The target is GSTd1, a glutathione S-transferase from mealybugs (Pseudococcidae), and the binder is a helical minibinder of 63 residues.

Target sequence: MKLYYTESSPPCRTIILLANILNIKLELILTSPKKGETKTAFFLQMNPQHVVPTLVDDDGYVVWESRVIAKYLLAKYAEKSDLYPSDFYTRLEVDKVLDFDLGTVFRRASDYIIPILFTGKTDPTKTPKLDDAMNVLSEILKRGNSNFIVGKKLTIADISLITVVSSLEAAGYDFSEYPSIVSWLRNIRNTIPDYESIGVKGELAFKTMIDACLK

Starting binder: MEEEFSEEELEERLERARELAETNPDFAEFYNELMSADDEEEFRDLARILFDATYKFLLFFNR

Backbone model:
Amino acid sequence: MKLYYTESSPPCRTIILLANILNIKLELILTSPKKGETKTAFFLQMNPQHVVPTLVDDDGYVVWESRVIAKYLLAKYAEKSDLYPSDFYTRLEVDKVLDFDLGTVFRRASDYIIPILFTGKTDPTKTPKLDDAMNVLSEILKRGNSNFIVGKKLTIADISLITVVSSLEAAGYDFSEYPSIVSWLRNIRNTIPDYESIGVKGELAFKTMIDACLK
Amino acid sequence: MEEEFSEEELEERLERARELAETNPDFAEFYNELMSADDEEEFRDLARILFDATYKFLLFFNR
Repeated sequence: MKLYYTESSPPCRTIILLANILNIKLELILTSPKKGETKTAFFLQMNPQHVVPTLVDDDGYVVWESRVIAKYLLAKYAEKSDLYPSDFYTRLEVDKVLDFDLGTVFRRASDYIIPILFTGKTDPTKTPKLDDAMNVLSEILKRGNSNFIVGKKLTIADISLITVVSSLEAAGYDFSEYPSIVSWLRNIRNTIPDYESIGVKGELAFKTMIDACLK
Repeated sequence: MEEEFSEEELEERLERARELAETNPDFAEFYNELMSADDEEEFRDLARILFDATYKFLLFFNR
């Protein structure tokens, strides 16, 4: 099973963490701008959307979109796992959070980070929308009365969110107003197997990149 | 500018930045500033910033 990836990318880090939890061995193929670029004829034949992560299973099936890859791995290799619960309403809550993650959290996190790449400084005009997303995340955690985003157990929603939220932390976003998110970060880092090695490796890859930009 | 990038390399890098500019206001702002540069030194400085930011963004922002 092959994964085309980059080390600092939150969507890629999500799949690496999930595969380790599931004891799925991945052949990790680093996609560099000069060597494994997503716009080569080889890559475009496999994935016309030209994005990473891209998973190629042993039977030749190709899947991309990290949140779809996560569901693919669970449905095919771990259908009874609590990481994607079989309970109808609980699964819908996981799906709701994954859509919130992609459409709101990840988008607003990217908007917050982009000015740092250009100027080395944050742009105050980006902060209100990101604060709103963090307020919503905090409210979901408070309403659930839990250190997991859905229910009382780890799900793929937590695994996806931690990769973007930890990147915001590395970029210098101030979580002091969100004690529920700080507690959730600690809990998820302590719950995911081998996070101290596999998870922190991805966090440091992003932090090294962003620290080179910050003034 | 030709000495830093071949014509083909410059075209490829501009195309990547232009694609991001279609959906990202900050990339659009810098891309438009680059395309409006009249001074070769200003163009070279803006291109370096834009291409570096494009590369770092593509390492991070995936799906």

The site on the target includes a hydrophobic helical stretch (I113, I114, L117, F118) near K126, and a pocket lined by P10, F106 and F206. It extends to loops around S9, V52 and E65, and to a lysine-rich segment from P33 to K39.

All structures and outcomes here are computed predictions, unconfirmed by experiment. Each variant is made from the best design so far, called the template, and compared with it. Edits always refer to binder residues.

## Variant 1: I49G

Q: Which way does the predicted affinity for the target move with I49G?

A: Downward. In the template, I49 on the binder's third helix rests against target F118. Glycine removes that side chain and tends to loosen helices, and either effect could explain why the variant has no reliable pose. The starting design remains the template.

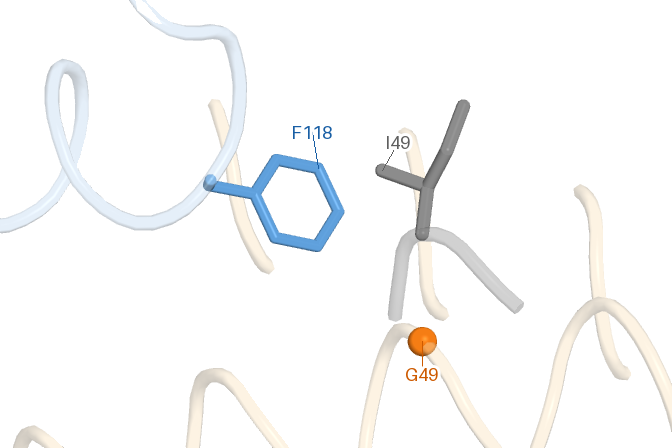
The I49G edit beside target F118, with the old side chain in gray, the new residue in orange and the target in blue. Throughout, dashed lines are the polar contacts of just the one model drawn; some don't hold up in repeat predictions, and the text doesn't count them.

## Variant 2: F30Y and F60Y

Q: If you tried F30Y and F60Y together, what would you expect for binding?

A: A large predicted decline, so neither edit is kept. Binder F30, on the second helix, touches target F118, while binder F60, at the end of the third, sits among target P10, F106, I113, S167 and F206. With both tyrosines, the binder cannot be placed with confidence. A hydroxyl may be costly to bury in such nonpolar surroundings, but the pair does not reveal which edit is responsible.

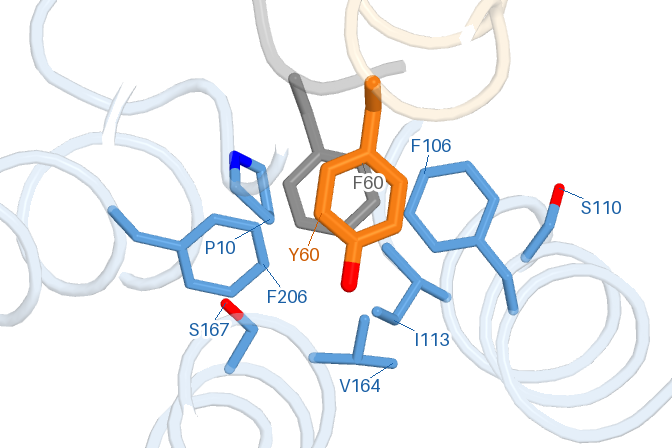
The F60Y edit among target P10, F106, I113, S167 and F206.

## Variant 3: D26E

Q: Consider D26E. Is it predicted to raise, lower or preserve binding?

A: It lowers predicted binding sharply, and D26 stays. This aspartate on the binder's second helix lies against target I114 and forms a salt bridge with target K126, close to the like charge of target D123. Glutamate keeps the charge and adds one methylene, yet no dependable pose emerges. The position may need a short side chain to fit between these neighbors.

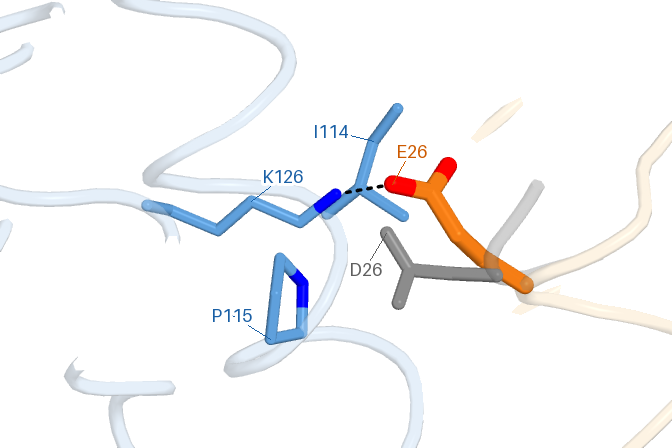
The D26E edit with target I114, P115 and K126.

## Variant 4: F57W

Q: Does F57W undermine the template's modelled binding?

A: Yes, severely, and the edit is dropped. F57 on the binder's third helix meets target I114, whereas the tryptophan variant has no trustworthy placement. Both residues are aromatic, so the likely difficulty is fitting a differently shaped, larger ring into the same space.

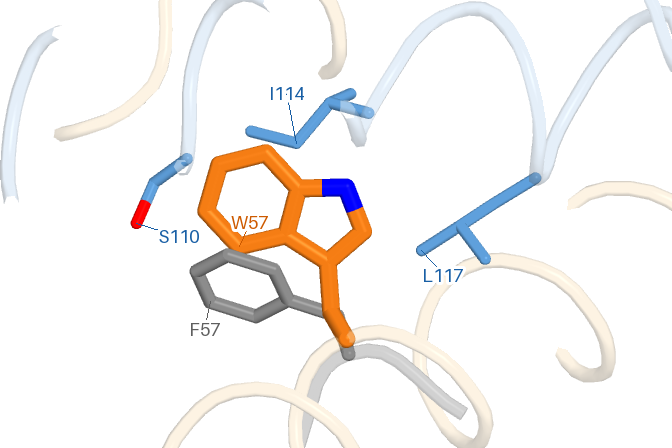
The F57W variant laid onto the template's pose, with target S110, I114 and L117.

## Variant 5: R16D

Q: Does the R16D variant retain less predicted affinity than the template?

A: No, it is predicted to hold more. R16 on the binder's first helix only grazes target P33, while the aspartate forms a salt bridge with target K39. The gain could come from that pairing or simply from removing a long, positive side chain beside a lysine-rich surface. R16D is carried forward.

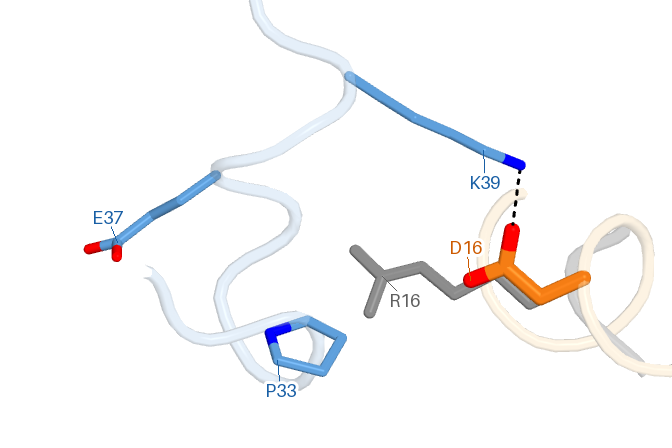
The R16D edit with target P33, E37 and K39.

## Variant 6: A53Q

Q: Should A53Q be avoided?

A: Yes, predicted binding drops steeply, so the template keeps A53. Its methyl group, on the binder's third helix, tucks against target L117 and F118. With glutamine the complex becomes uncertain, probably because a longer, polar side chain finds neither room nor hydrogen-bond partners there.

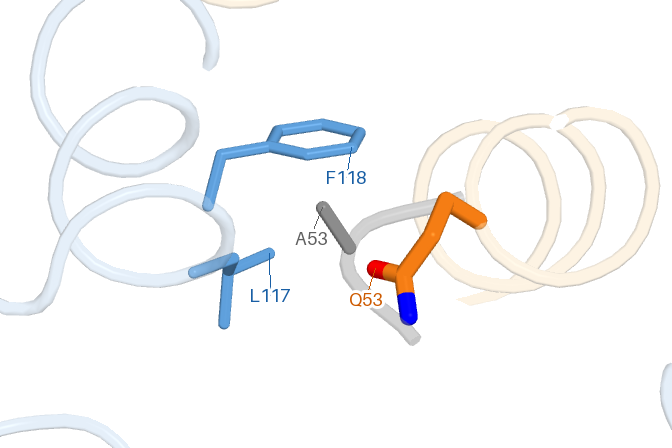
The A53Q edit beside target L117 and F118.

## Variant 7: F60H

Q: In which direction does the computed affinity move with F60H?

A: Downward. Binder F60 contacts target P10, F106, I113, S167 and F206. Histidine keeps only F206 from this set, instead hydrogen-bonding to target S8 and touching target M209, while binder F61 also reaches target F206. These new contacts apparently cannot replace a nonpolar ring filling the pocket. F60 stays.

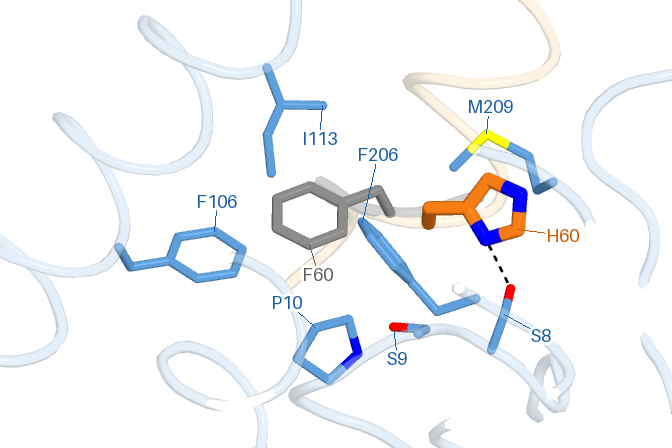
The F60H edit with target S8, P10, F106, I113, F206 and M209.

## Variant 8: F27L

Q: If you tried F27L, what outcome for binding would you anticipate?

A: A large predicted decline, which leaves the template unchanged. F27 on the binder's second helix lies against both I114 and F118 of the target, and the leucine variant yields no convincing pose. Leucine is still hydrophobic, but it may lack the reach and flat face needed to span those residues.

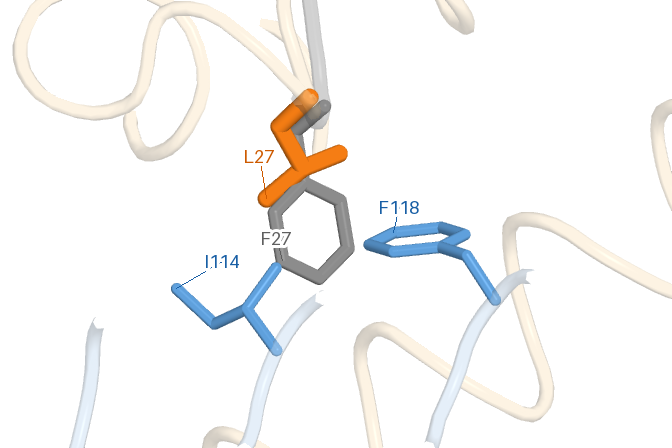
The F27L edit beside target I114 and F118.

## Variant 9: D26E and L50N

Q: Consider D26E with L50N. Does the pair raise, lower or preserve modelled binding?

A: It lowers it greatly, and both edits are discarded. In the template, binder D26 meets target I114 and K126, and L50 on the binder's third helix leans on target F118. The variant's placement is too uncertain to give new contacts. Asparagine seems a poor partner for an aromatic ring, but D26E alone already causes a large loss, so the effect of L50N is unknown.

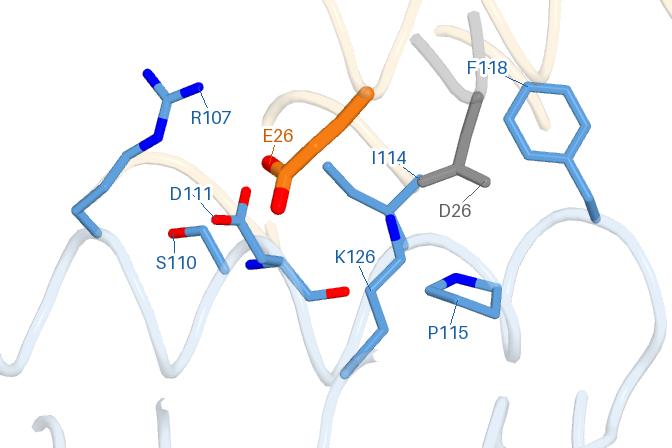
The D26E edit, with the variant laid onto the template's pose, near target I114, P115, F118 and K126.

## Variant 10: F27M and L58A

Q: Do F27M and L58A undermine what the template is predicted to do well?

A: Yes, badly, so neither is kept. Binder F27 spans target I114 and F118, and L58 on the binder's third helix touches target P33. After the edits, no well-defined pose remains. Flexible methionine may be a poor substitute for the ring, and alanine may fall short of the proline, but the two effects cannot be separated.

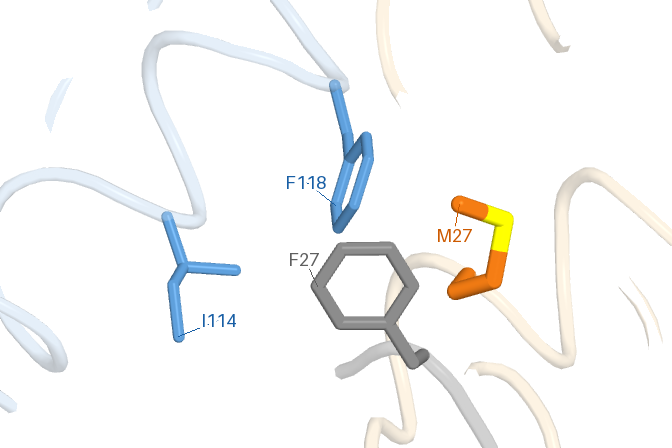
The F27M edit beside target I114 and F118.

## Variant 11: F57I

Q: Does the F57I variant retain less computed affinity than the template?

A: Yes, far less, and F57 stays. In this template its ring contacts target I114 and L117, while isoleucine leaves the binder without a reliable placement. Since both a larger aromatic and a smaller branched side chain fare poorly, the position seems to depend on the shape of phenylalanine.

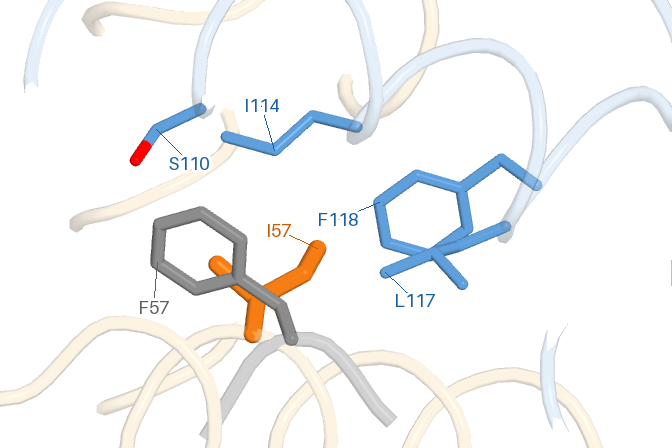
The F57I edit with target S110, I114, L117 and F118.

## Variant 12: P25E and N62Y

Q: Should the combination of P25E and N62Y be avoided?

A: No, it boosts predicted binding. P25 on the binder's second helix has no consistent target contact, whereas glutamate forms a salt bridge with target K126. In the binder's tail, N62 touches target V52, and tyrosine extends that contact to target P33 and V51. Binder F60 also picks up target M209. Either the charge pairing or the broader packing could account for the gain, and both edits enter the template.

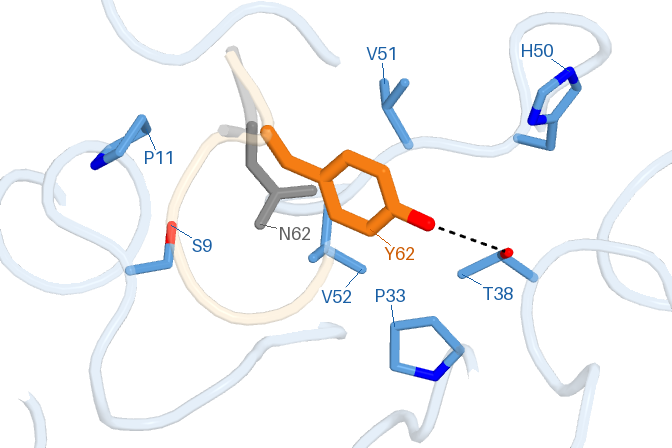
The N62Y edit with target S9, P33, V51 and V52.

## Variant 13: Y62G

Q: Which way does the predicted affinity move with Y62G?

A: Upward. Glycine gives up the tyrosine's packing against target P33, V51 and V52, and only brushes target S9, P11, V52 and F106. Elsewhere, binder N24 gains target I114, binder L59 trades target T6 for M209, binder F60 trades target M209 for F106, and binder F61 loses target S110.

These exchanges do not clearly explain the gain, although glycine's flexibility may help the tail settle. G62 is carried forward.

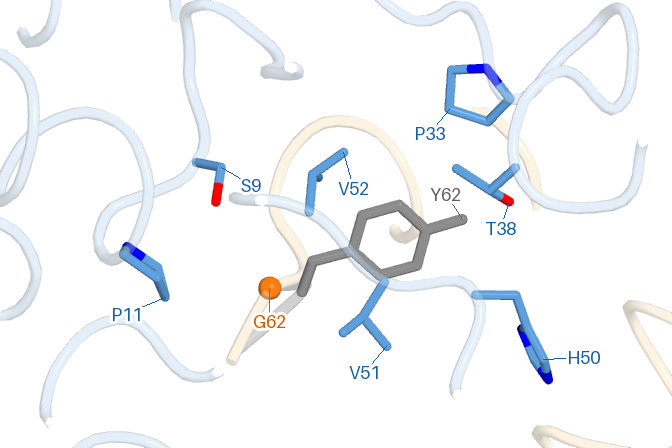
The Y62G edit with target S9, P11, P33, V51 and V52.

## Variant 14: E12V and R13L

Q: If you tried E12V and R13L together, what would you expect for binding?

A: A predicted improvement. On the binder's first helix, E12 has no lasting target contact and R13 just skims target K34. Now the valine lies against target K35 and G36, and the leucine against target K34. Binder F5 and E9 also reach that lysine, while binder N24 loses target I114.

Lysine has a long hydrocarbon stem, which may explain why nonpolar residues suit this charged segment. Neither edit is tested alone, and both join the template.

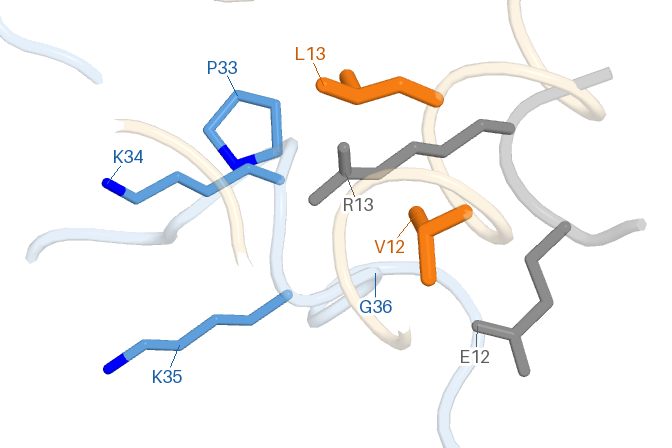
The E12V and R13L edits with target P33, K34, K35 and G36.

## Variant 15: F27L

Q: Consider F27L on the current template. Does it raise, lower or preserve predicted binding?

A: It lowers it by a wide margin, so F27 stays. This time the new contacts can be read: leucine still touches target F118 but loses target I114, and binder D26 loses its own contact with target F118. This supports the inference that the phenyl ring spans a surface that leucine cannot.

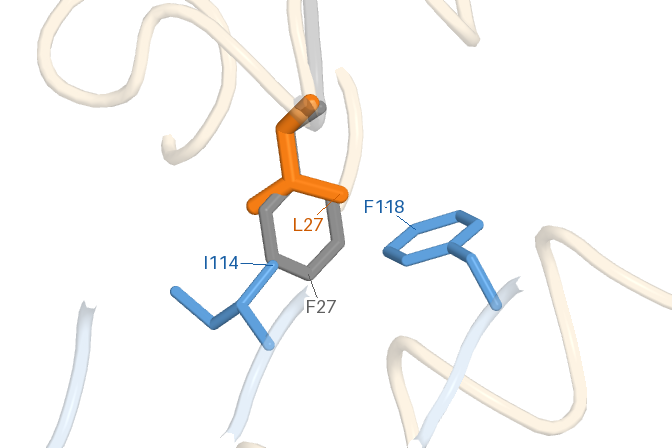
The F27L edit with target I114 and F118.

## Variant 16: D16S

Q: Does D16S undermine the template's expected binding?

A: No, it roughly keeps pace. Binder D16 forms a salt bridge with target K39, while serine makes no persistent target contact. The bridge therefore seems dispensable here, perhaps because binder E19 pairs with the same lysine in the template. The earlier gain from R16D may owe more to removing arginine than to adding aspartate. The template keeps D16.

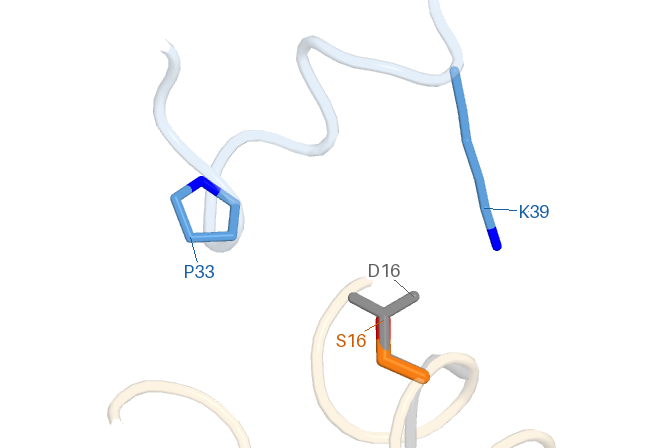
The D16S edit with target P33 and K39.

## The resulting design

The best design overall is variant 14, which differs from the start by E12V, R13L, R16D, P25E and N62G. It is predicted to bind far better than the starting binder, and its interface is modelled with confidence.

Final binder: MEEEFSEEELEVLLEDARELAETNEDFAEFYNELMSADDEEEFRDLARILFDATYKFLLFFGR

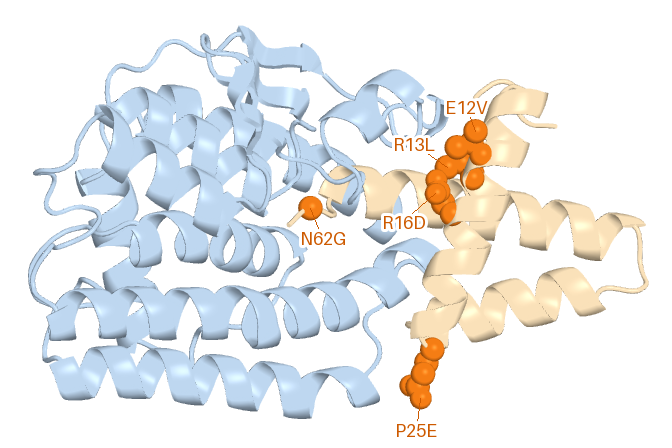
The whole final complex, with the target in pale blue, the binder in pale orange and the side chains that differ from the start as orange spheres.

## What this target wants

The predictions favor a closely fitted nonpolar face against target I114, L117 and F118. On the binder, that means phenylalanine at 27 and 57, a small alanine at 53, and isoleucine over glycine at 49. Binder F30 and L50 belong to the same face, though neither is edited alone. At its edge, binder position 26 favors aspartate over glutamate beside target K126.

In the pocket formed by target P10, F106, I113 and F206, the predictions favor phenylalanine at binder position 60. Further along the tail, glycine at 62 does better than tyrosine. Binder R63, never edited, is modelled with backbone hydrogen bonds to target V52, S66 and R67 and a salt bridge to target E65.

The predicted gains come from around this core. Facing target K34 to K39, the binder does better with valine and leucine together at 12 and 13, and with aspartate replacing arginine at 16, where serine serves about as well. Glutamate at 25 arrives in a favorable pair, but its salt bridge is not among the final contacts and its own value is uncertain.

The predictions argue against arginine at binder position 16, against polar side chains in the core, and against changes to the size or shape of core residues, even ones as conservative as D26E, F27L or F57W.